# Reading a nanobody interface with a KANL3/Tex30 hydrolase-like protein

The target is a KANL3/Tex30 alpha/beta hydrolase-like domain-containing protein, possibly just one domain of it. Its site combines a beta strand and adjoining loops with a largely hydrophobic helical surface. The binder is a 125-residue nanobody.

Target sequence: MLAAGEAGLVDGLLLLSYPLHPPGRPSELRTAHLPKLTAPTVFAHGSRDPFGSLEEIEAARTLIAAPTSLVAVRGAGHDLFRVPRRAGADVAAEIVAAFLGLVG

Starting nanobody: QVQLQESGGGLVQAGGSLRLSCAASGRTDSIIAMGWFRQAPGKEREFVATIDWYTNSTYYTDSVKGRFTISRDNAKNTVYLQMNSLKPDDTAVYYCAAIVETEEHGGIYILRLYWGQGTQVTVSS

Predicted structure:
């Protein structure tokens, strides 16, 4: 219920390593609730994430009617959600800058 | 939940300096960044500078690089904007902003943006 119930009550969303589909099953997309999001949304996603390629994330984020941005993290897998601040100072700063650019 | 109190605005001649301050109070434990925006008459609010609360990484819009410095007081939830070499084009209301992050689920975070009341900076020729 996160996206549908809270979209009107928040200024933005940060999706770290969004699990777009199961590994090895790219046609099983978890996109049904994306069109219901109304808040600016930043994706931060690793280029080696088996839950979705950067190209698949780019396509999926077009389903969100609100402004979106993608912070691509070269060489990262499906592990950004565990330690977002420890992914590196540059990634943290890029996420903040992306969000402020969407809401500014 | 978060209140921002700005100070330090005023009237200054071109080439002069001002230092803006912004103190955060309330539920501040989830602040992840603070920064400054500005809005000139008849224009959209624009980003000026930000500082990430955990890494202390800073980012500036191009028009202020080398002239403005954002900094924070590590002991307080306070951010500063040192504005040097001011130009008439810097005239605007300056707004402090804070970003608060809360985790909903692993990897999904809700962001909230809080604004101060604004402080007027006027740079005369």
């Amino acid at each position: 219920m996160l996206a549908a119930g809270e979209a009107g009550l928040v200024d933005g969303l940060l999706l770290l390593s969004y699990p777009l589909h199961p590994p090895g099953r790219p046609s099983e997309l978890r996109t049904a609730h994306l069109p219901k999001l109304t808040a600016p949304t930043v994706f931060a996603h690793g280029s080696r994430d088996p839950f979705g390629s950067l190209e698949e994330i780019e396509a999926a984020r077009t389903l969100i009617a609100a402004p979106t941005s993608l912070v691509a993290v070269r060489g990262a897998g499906h592990d950004l959600f565990r330690v977002p601040r420890r992914a590196g100072a540059d990634v943290a700063a890029e996420i903040v800058a992306a969000f402020l650019g969407l809401v500014g | 939940q978060v209140q921002l109190q700005e100070s330090g605005g005023g009237l200054v001649q071109a080439g002069g300096s001002l230092r803006l301050s912004c103190a955060a109070s309330g539920r501040t434990d989830s602040i992840i960044a603070m920064g400054w925006f500005r809005q000139a008459p008849g224009k959209e609010r624009e980003f000026v500078a930000t500082i990430d609360w955990y890494t202390n990484s800073t980012y500036y819009t191009d028009s202020v690089k080398g002239r403005f410095t954002i900094s924070r007081d590590n002991a307080k939830n306070t951010v500063y904007l040192q504005m040097n070499s001011l130009k008439p084009d810097d005239t605007a209301v300056y707004y402090c902003a804070a970003i608060v992050e809360t985790e909903e689920h692993g990897g999904i975070y809700i962001l909230r943006l809080y604004w101060g009341q604004g402080t007027q900076v006027t740079v005369s020729s």

Numbering runs sequentially along each chain, with no antibody scheme. Every structure and outcome here is a model's prediction, untested by experiment.

At the start, the binder's CDR3 loop pairs its backbone with the target strand from Asp11 to Leu16, while CDR2 and the framework lean on the helical surface around target Ala89 to Leu100. Each step makes one or more swaps in the best design so far and is compared with it.

## Ile99→Phe and Leu111→Phe

What happens when two aliphatic CDR3 residues become aromatic? The pair is predicted to be very harmful, and no reliable pose emerges. Binder Ile99 originally touches target Phe99 and Leu100, while binder Leu111 nestles against target Gly12, Leu13, Leu14 and Phe99. Rigid rings may crowd this shared patch, though either swap could be responsible.

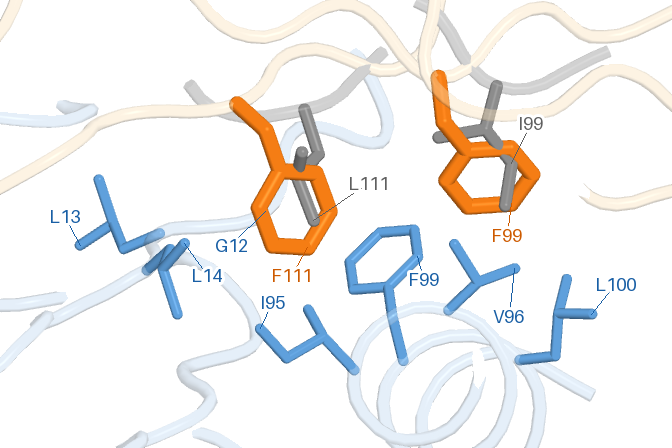
Leu111→Phe and Ile99→Phe near target Leu14, Phe99 and Leu100, with old side chains gray, new ones orange and target residues blue. Dashes in these pictures mark polar contacts in a single prediction; only those that persist from model to model count as bonds in the text.

## Asp52→Glu and Tyr109→Phe

How about a longer acid in CDR2 and one less hydroxyl in CDR3? The modelled interaction gets stronger, and both swaps are carried forward. Binder Asp52 only grazes target Ala92, Ala93 and Val96, but glutamate packs against them, presumably through its extra methylene. Binder Phe109 keeps its backbone hydrogen bond to target Leu14 and its packing on Leu14 and Leu16, and adds Arg82. Nearby, binder Arg112 gains a salt bridge to target Asp11.

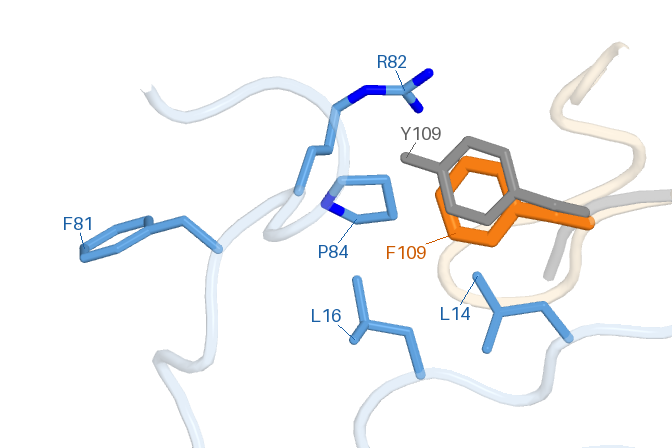
Tyr109→Phe beside target Leu14, Leu16 and Arg82.

## Ile32→Val, Gly107→Ser and Leu113→Glu

Does a smaller CDR1 residue go with two more polar ones in CDR3? The calculation strongly disfavors the trio and finds no convincing pose. Beforehand, binder Ile32 touches target Val96, binder Gly107 pairs with the target Leu16 backbone, and binder Leu113 rests against target Asp11. Placing glutamate beside that aspartate could cause repulsion, but the swaps cannot be separated.

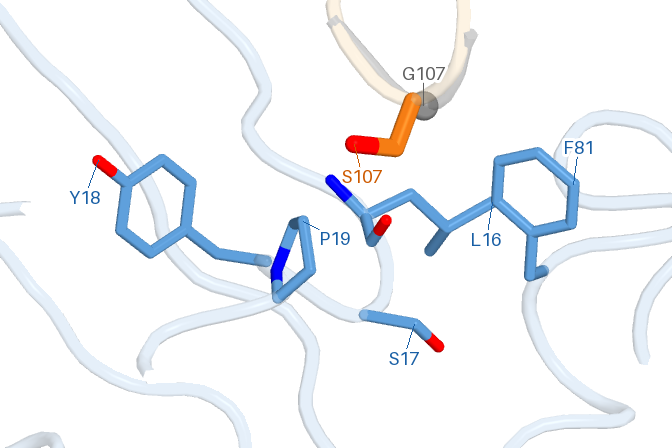
Gly107→Ser near target Leu16, Ser17, Tyr18 and Pro19.

## Ile99→Val and Gly107→Asn

Suppose one CDR3 side chain shrinks while another grows: what follows? This is predicted to be helpful, and it becomes the best design so far. Binder Val99 still covers target Phe99 and Leu100. Binder Asn107 keeps glycine's backbone pairing, adds a hydrogen bond to the target Leu16 backbone, and touches Ser17 and Pro19. That extra anchor is a plausible cause, although the pose also shifts, bringing binder Thr50 onto target Val96 and Ala97.

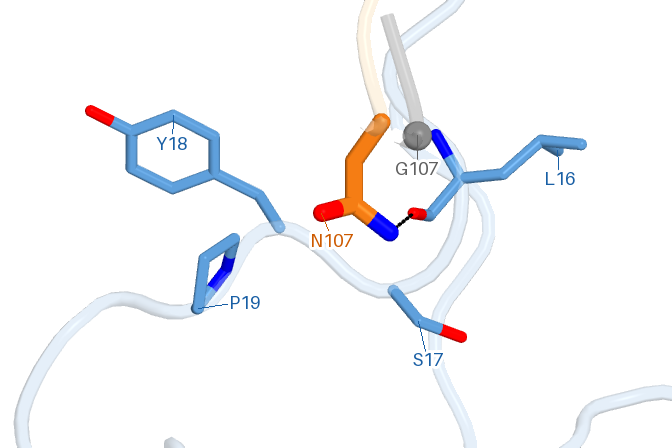
Gly107→Asn alongside target Leu16, Ser17 and Pro19.

## Leu111→His and Arg112→Ser

What do histidine and serine do at adjacent CDR3 positions? The modelled interaction gets much weaker, leaving no trustworthy pose. The step removes both the binder leucine packed against target Phe99 and the binder arginine paired with target Asp11. Histidine is probably a poor match for the oily patch, and serine cannot form a salt bridge.

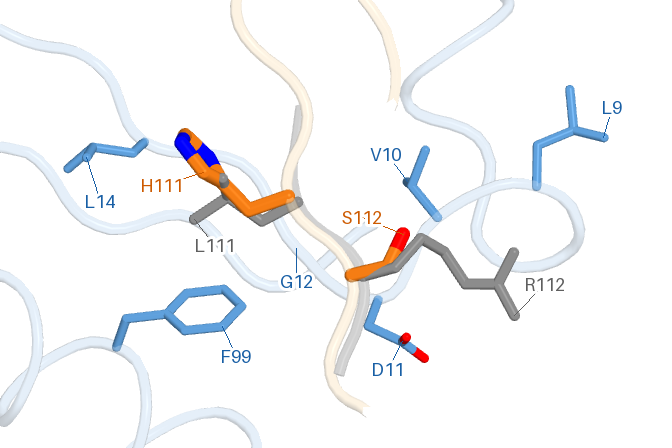
Leu111→His and Arg112→Ser, laid onto the earlier design's pose, near target Val10, Asp11 and Phe99.

## Ile110→Leu

Does moving a single methyl branch matter? The calculation favors the swap, so it stays. Binder residue 110 touches target Val10 and Leu13 both before and after, while binder Phe109 now packs against target Leu14 and binder Leu113 against target Leu100. Leucine may let the whole CDR3 segment settle more snugly.

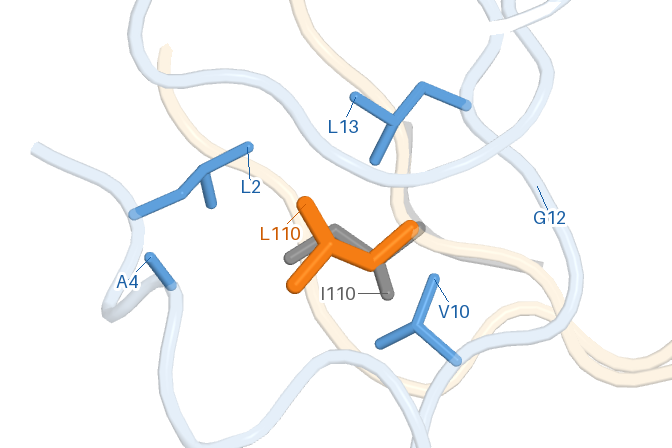
Ile110→Leu next to target Val10 and Leu13.

## Asn107→Pro and Leu111→Val

What comes of putting proline and valine into CDR3? Together they are predicted to be harmful. Binder Pro107 retains backbone pairing with target Leu16 and touches Tyr18 and Pro19, but lacks asparagine's additional hydrogen bond, a likely cost. Binder Val111 keeps its backbone bonds and meets target Gly12, Leu14 and Phe99, so its contacts reveal no obvious defect.

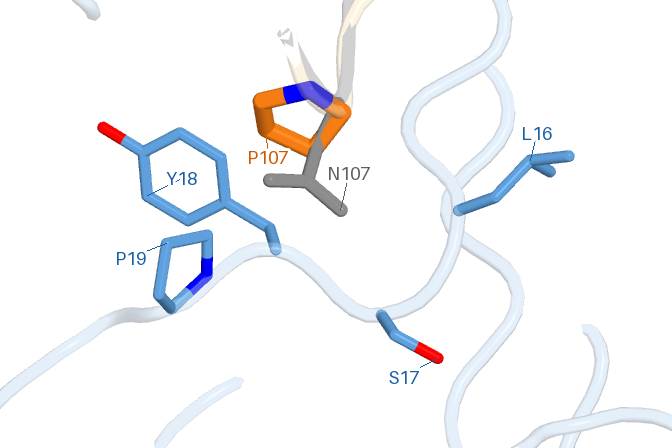
Asn107→Pro beside target Leu16, Tyr18 and Pro19.

## Glu52→Lys, Ser57→Ile and Leu111→Tyr

How does a charge reversal fare alongside two bulkier residues? It is heavily disfavored by the calculation, with no dependable pose. Binder Glu52 previously lies against target Ala92 and Val96, and binder Ser57 hydrogen-bonds to the backbone of target Ala89 and Ala93, which an isoleucine side chain cannot do. Binder position 111 again receives a ring beside target Phe99, a recurring suspect but never an isolated one.

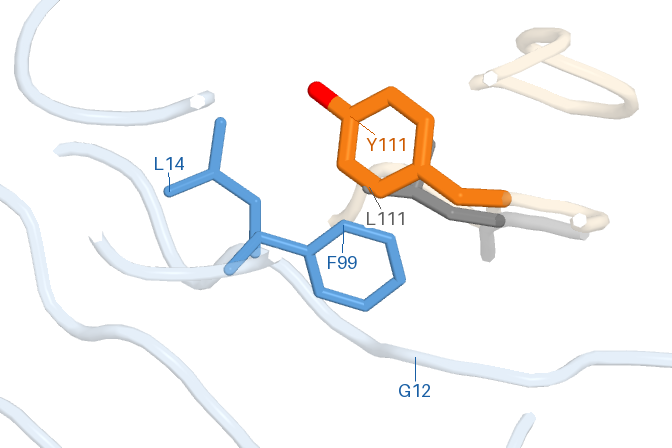
Leu111→Tyr near target Gly12, Leu14 and Phe99.

## Trp53→Leu, Asn107→Gly and Arg112→Thr

What if three side chains get smaller at once? The modelled interaction gets weaker. Binder residue 53 has no consistent target contact in either form. Binder Gly107 keeps only the backbone pairing with target Leu16, and binder Thr112 merely brushes target Val10 and Asp11, without arginine's salt bridge. Those two lost polar anchors are the likeliest explanation.

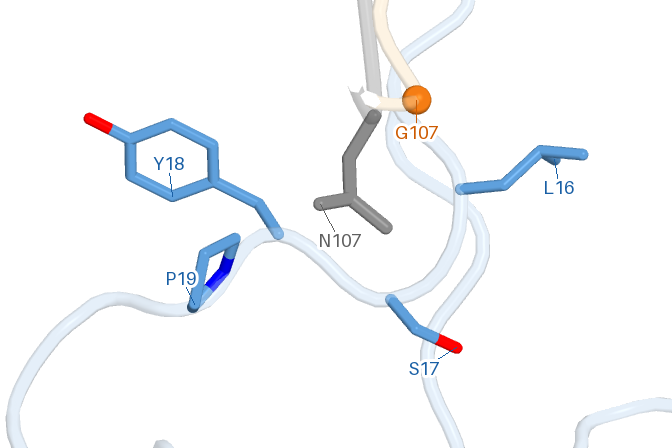
Asn107→Gly by target Leu16, Ser17 and Pro19.

## Phe109→Tyr and Leu113→Ala

What is the effect of restoring a hydroxyl and trimming a leucine in CDR3? The pair is predicted to be harmless, but offers no gain and is not kept. Binder Tyr109 still pairs with target Leu14 and packs against Leu16. Binder Ala113 gives up packing on target Asp11, Leu100 and Val103 yet keeps its backbone bond to Asp11, suggesting that leucine's bulk is dispensable here.

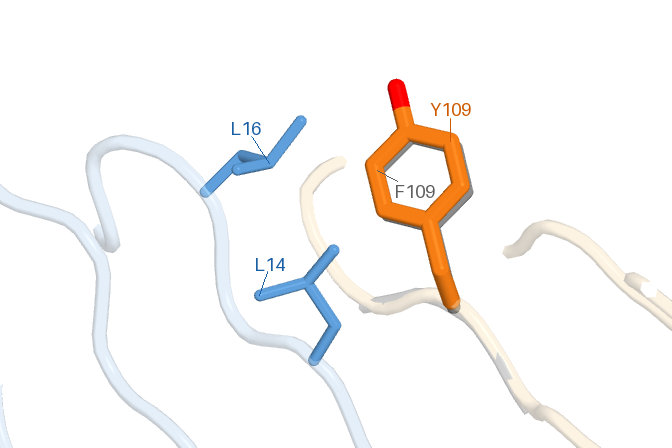
Phe109→Tyr against target Leu14 and Leu16.

## Glu52→Gly, Ser57→Thr and Phe109→Leu

Where do two CDR2 swaps and an aliphatic residue at binder position 109 lead? The modelled interaction gets far weaker. Binder Gly52 no longer reaches target Ala92 or Val96. Binder Thr57 trades serine's bonds to the target backbone for one to Asp90, and binder Leu109 touches target Leu14 and Arg85 but leaves Leu16. Lost cover on both the helix and the strand may account for the drop.

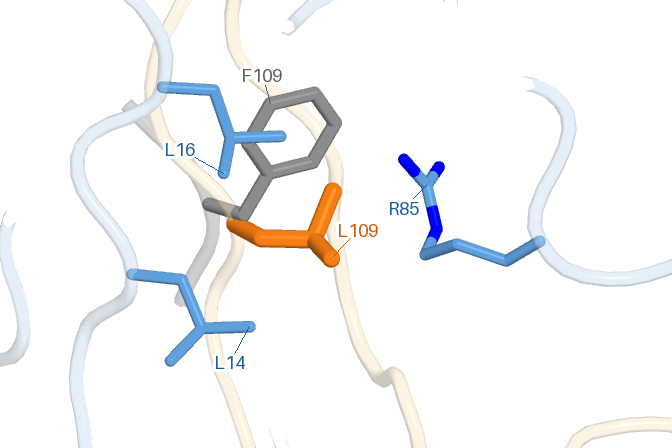
Phe109→Leu among target Leu14, Leu16 and Arg85.

## Asn107→Ile and Leu113→Arg

How do isoleucine and arginine fare at opposite ends of the paired CDR3 segment? They are predicted to be very harmful. Binder Ile107 packs against target Leu16, Tyr18 and Pro19 but forfeits asparagine's extra hydrogen bond. Binder Arg113 bonds to the backbone of target Val103 and Gly104, yet it loses touch with target Leu100, as do binder Phe47 and Thr50. The new contacts evidently do not compensate.

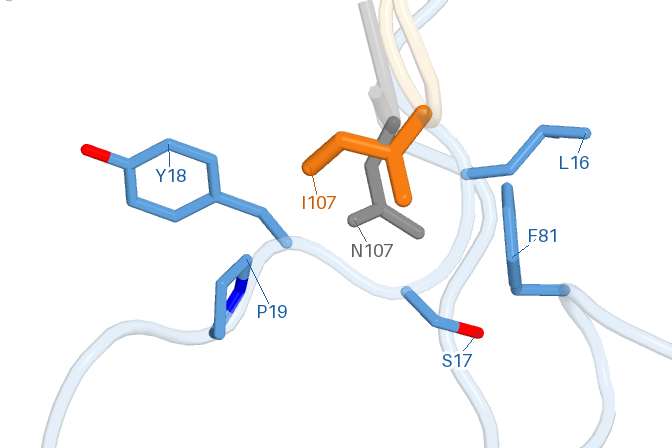
Asn107→Ile near target Leu16, Tyr18 and Pro19.

## Glu52→Ile, Tyr54→Ser and Glu101→Met

What happens when two acids turn hydrophobic and a CDR2 tyrosine shrinks? The calculation favors this step, and all three swaps go forward. Binder Ile52 covers target Ala93 as well as Ala92 and Val96, a nonpolar patch that should suit it better than a charged residue. Binder positions 54 and 101 make no lasting contact before or after, while binder Ser57 exchanges its bond to target Ala93 for one to Asp90. Isoleucine is the natural explanation, though it is not tested alone.

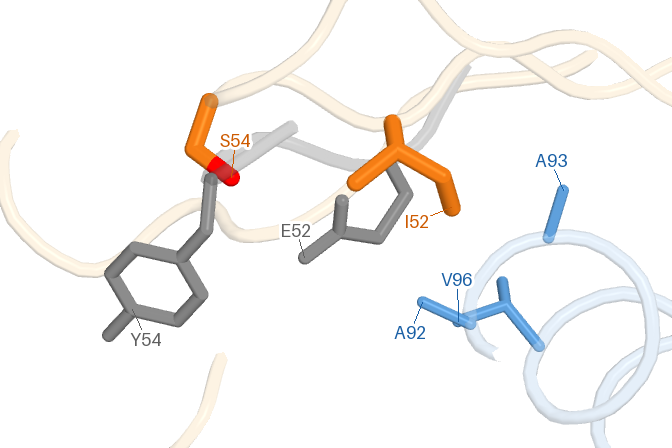
Glu52→Ile and Tyr54→Ser, with target Ala92, Ala93 and Val96.

## Ser57→Gly

What does removing this CDR2 side chain do? The modelled interaction stays about the same, and serine remains. Binder Ser57 hydrogen-bonds to target Asp90 and the Ala89 backbone, whereas glycine only skims Ala89 and Ala93. Those bonds may be worth little more than the bonds to water they replace.

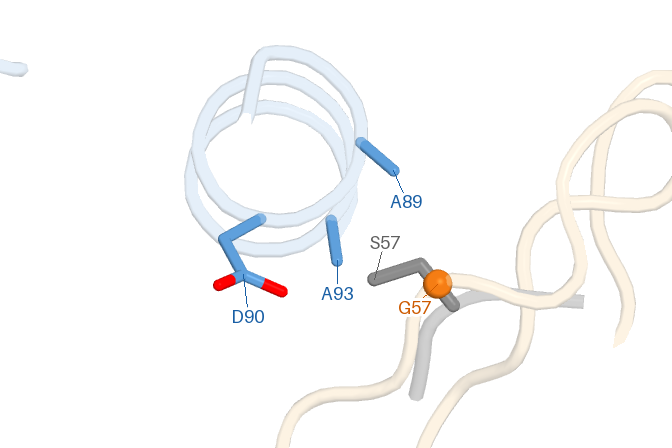
Ser57→Gly near target Ala89, Asp90 and Ala93.

## Tyr59→Ser and Arg112→Leu

How does the design respond to serine in CDR2 and leucine in CDR3? The calculation strongly disfavors them and yields no credible pose. Binder Tyr59 normally spans target Ala93, Glu94 and Ala97, more than serine is likely to cover. Leucine at binder position 112 cannot form the salt bridge to target Asp11. Either loss could matter.

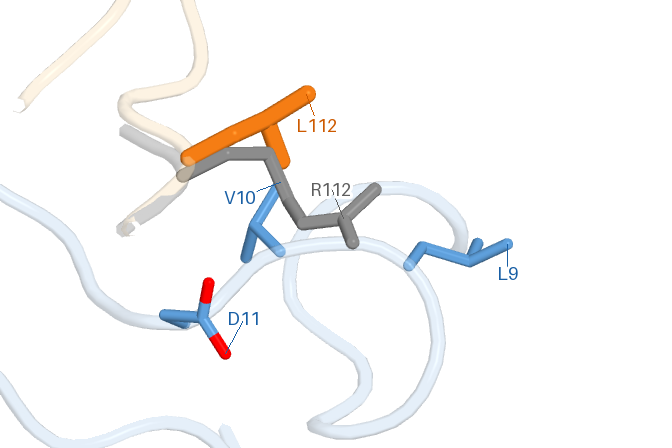
Arg112→Leu, laid onto the earlier design's pose, near target Leu9, Val10 and Asp11.

## Thr58→Val, Ile108→Thr and Leu111→Val

What about three small, beta-branched replacements? They are predicted to be harmful. Binder residue 58 scarcely meets target Ala93 either way. Binder Thr108 keeps target Leu15 but loses Met1, and binder Val111 still touches target Leu14 and Phe99, adding Gly12. Binder Tyr59 also slips off target Ala93 and Glu94, so the cost may be spread across both loops.

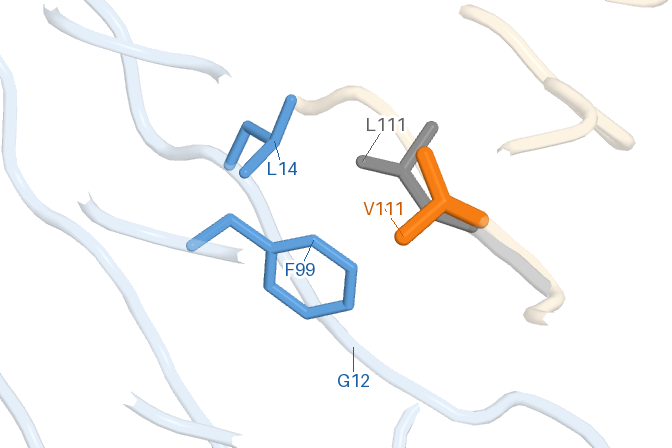
Leu111→Val beside target Gly12, Leu14 and Phe99.

## Phe109→Tyr

What does the hydroxyl do by itself? It is predicted to be harmless, with no advantage, so phenylalanine stays. At binder position 109, either ring packs against target Leu16 while the backbone pairs with Leu14. This suggests that the earlier gain from Asp52→Glu with Tyr109→Phe owed more to the glutamate.

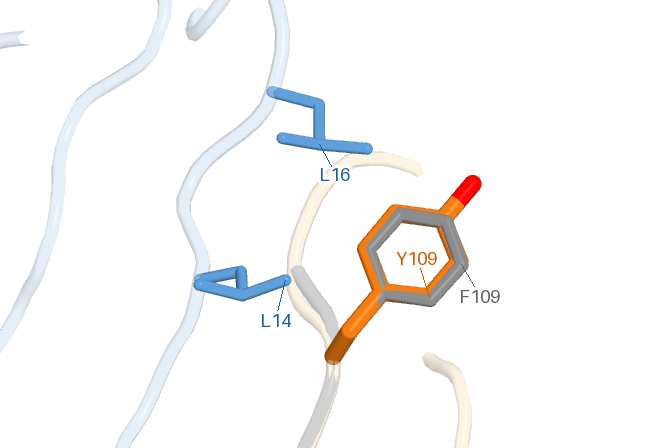
Phe109→Tyr alongside target Leu14 and Leu16.

## Tyr59→Ile and Val99→Ser

What follows when a CDR2 ring becomes aliphatic and a CDR3 valine becomes polar? The modelled interaction gets weaker. Binder Ile59 keeps target Ala93 and Ala97 but misses Glu94, and binder Ser99 hardly reaches target Phe99 and Leu100. Both swaps thin the packing on the helical surface, which probably explains the decline.

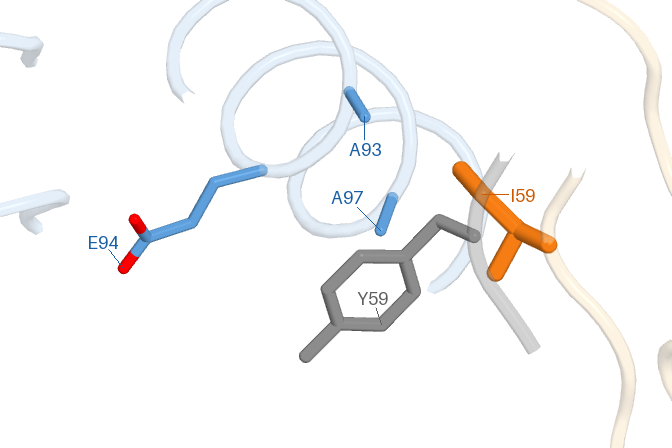
Tyr59→Ile by target Ala93, Glu94 and Ala97.

## What this target wants from a binder

The best design overall comes from the Glu52→Ile, Tyr54→Ser and Glu101→Met step. Relative to the start, it carries Asp52→Ile, Tyr54→Ser, Ile99→Val, Glu101→Met, Gly107→Asn, Tyr109→Phe and Ile110→Leu. Its predicted interaction is far stronger, and its interface is modelled with confidence.

Final nanobody: QVQLQESGGGLVQAGGSLRLSCAASGRTDSIIAMGWFRQAPGKEREFVATIIWSTNSTYYTDSVKGRFTISRDNAKNTVYLQMNSLKPDDTAVYYCAAVVMTEEHGNIFLLRLYWGQGTQVTVSS

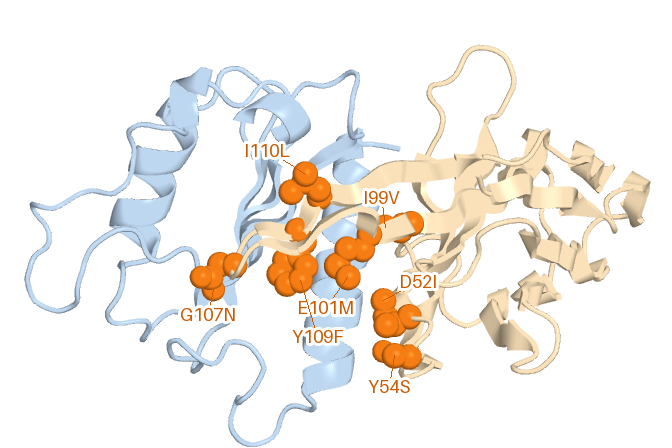
The final complex, with the target pale blue, the binder pale orange and side chains that differ from the start as orange spheres.

The predictions favor a CDR3 that pairs with the target's backbone from Asp11 to Leu16. Along it, they favor binder Asn107 for its additional hydrogen bonding, hydrophobic Ile108 against target Met1 and Leu15, and either phenylalanine or tyrosine at binder position 109 over target Leu16. Binder Leu110, the only swap favored on its own, covers target Val10 and Leu13. Binder Leu111 fits against target Leu14 and Phe99, and binder Arg112 supplies the charge opposite target Asp11.

On the helical surface, the predictions favor nonpolar cover: binder Ile52 over target Ala92, Ala93 and Val96, binder Tyr59 across target Ala93, Glu94 and Ala97, and a compact aliphatic binder residue 99 against target Phe99 and Leu100. The framework's Phe37 and Phe47 also rest on target Leu100. Binder position 57 tolerates glycine, and 113 appears to tolerate alanine.

The predictions disfavor designs that put a ring or valine at binder position 111, replace binder Asn107, Arg112 or Tyr59, place a charge at 113, use glycine or lysine at 52, or use phenylalanine or serine at 99. All of these warnings come from combined swaps, so each individual position's share remains uncertain.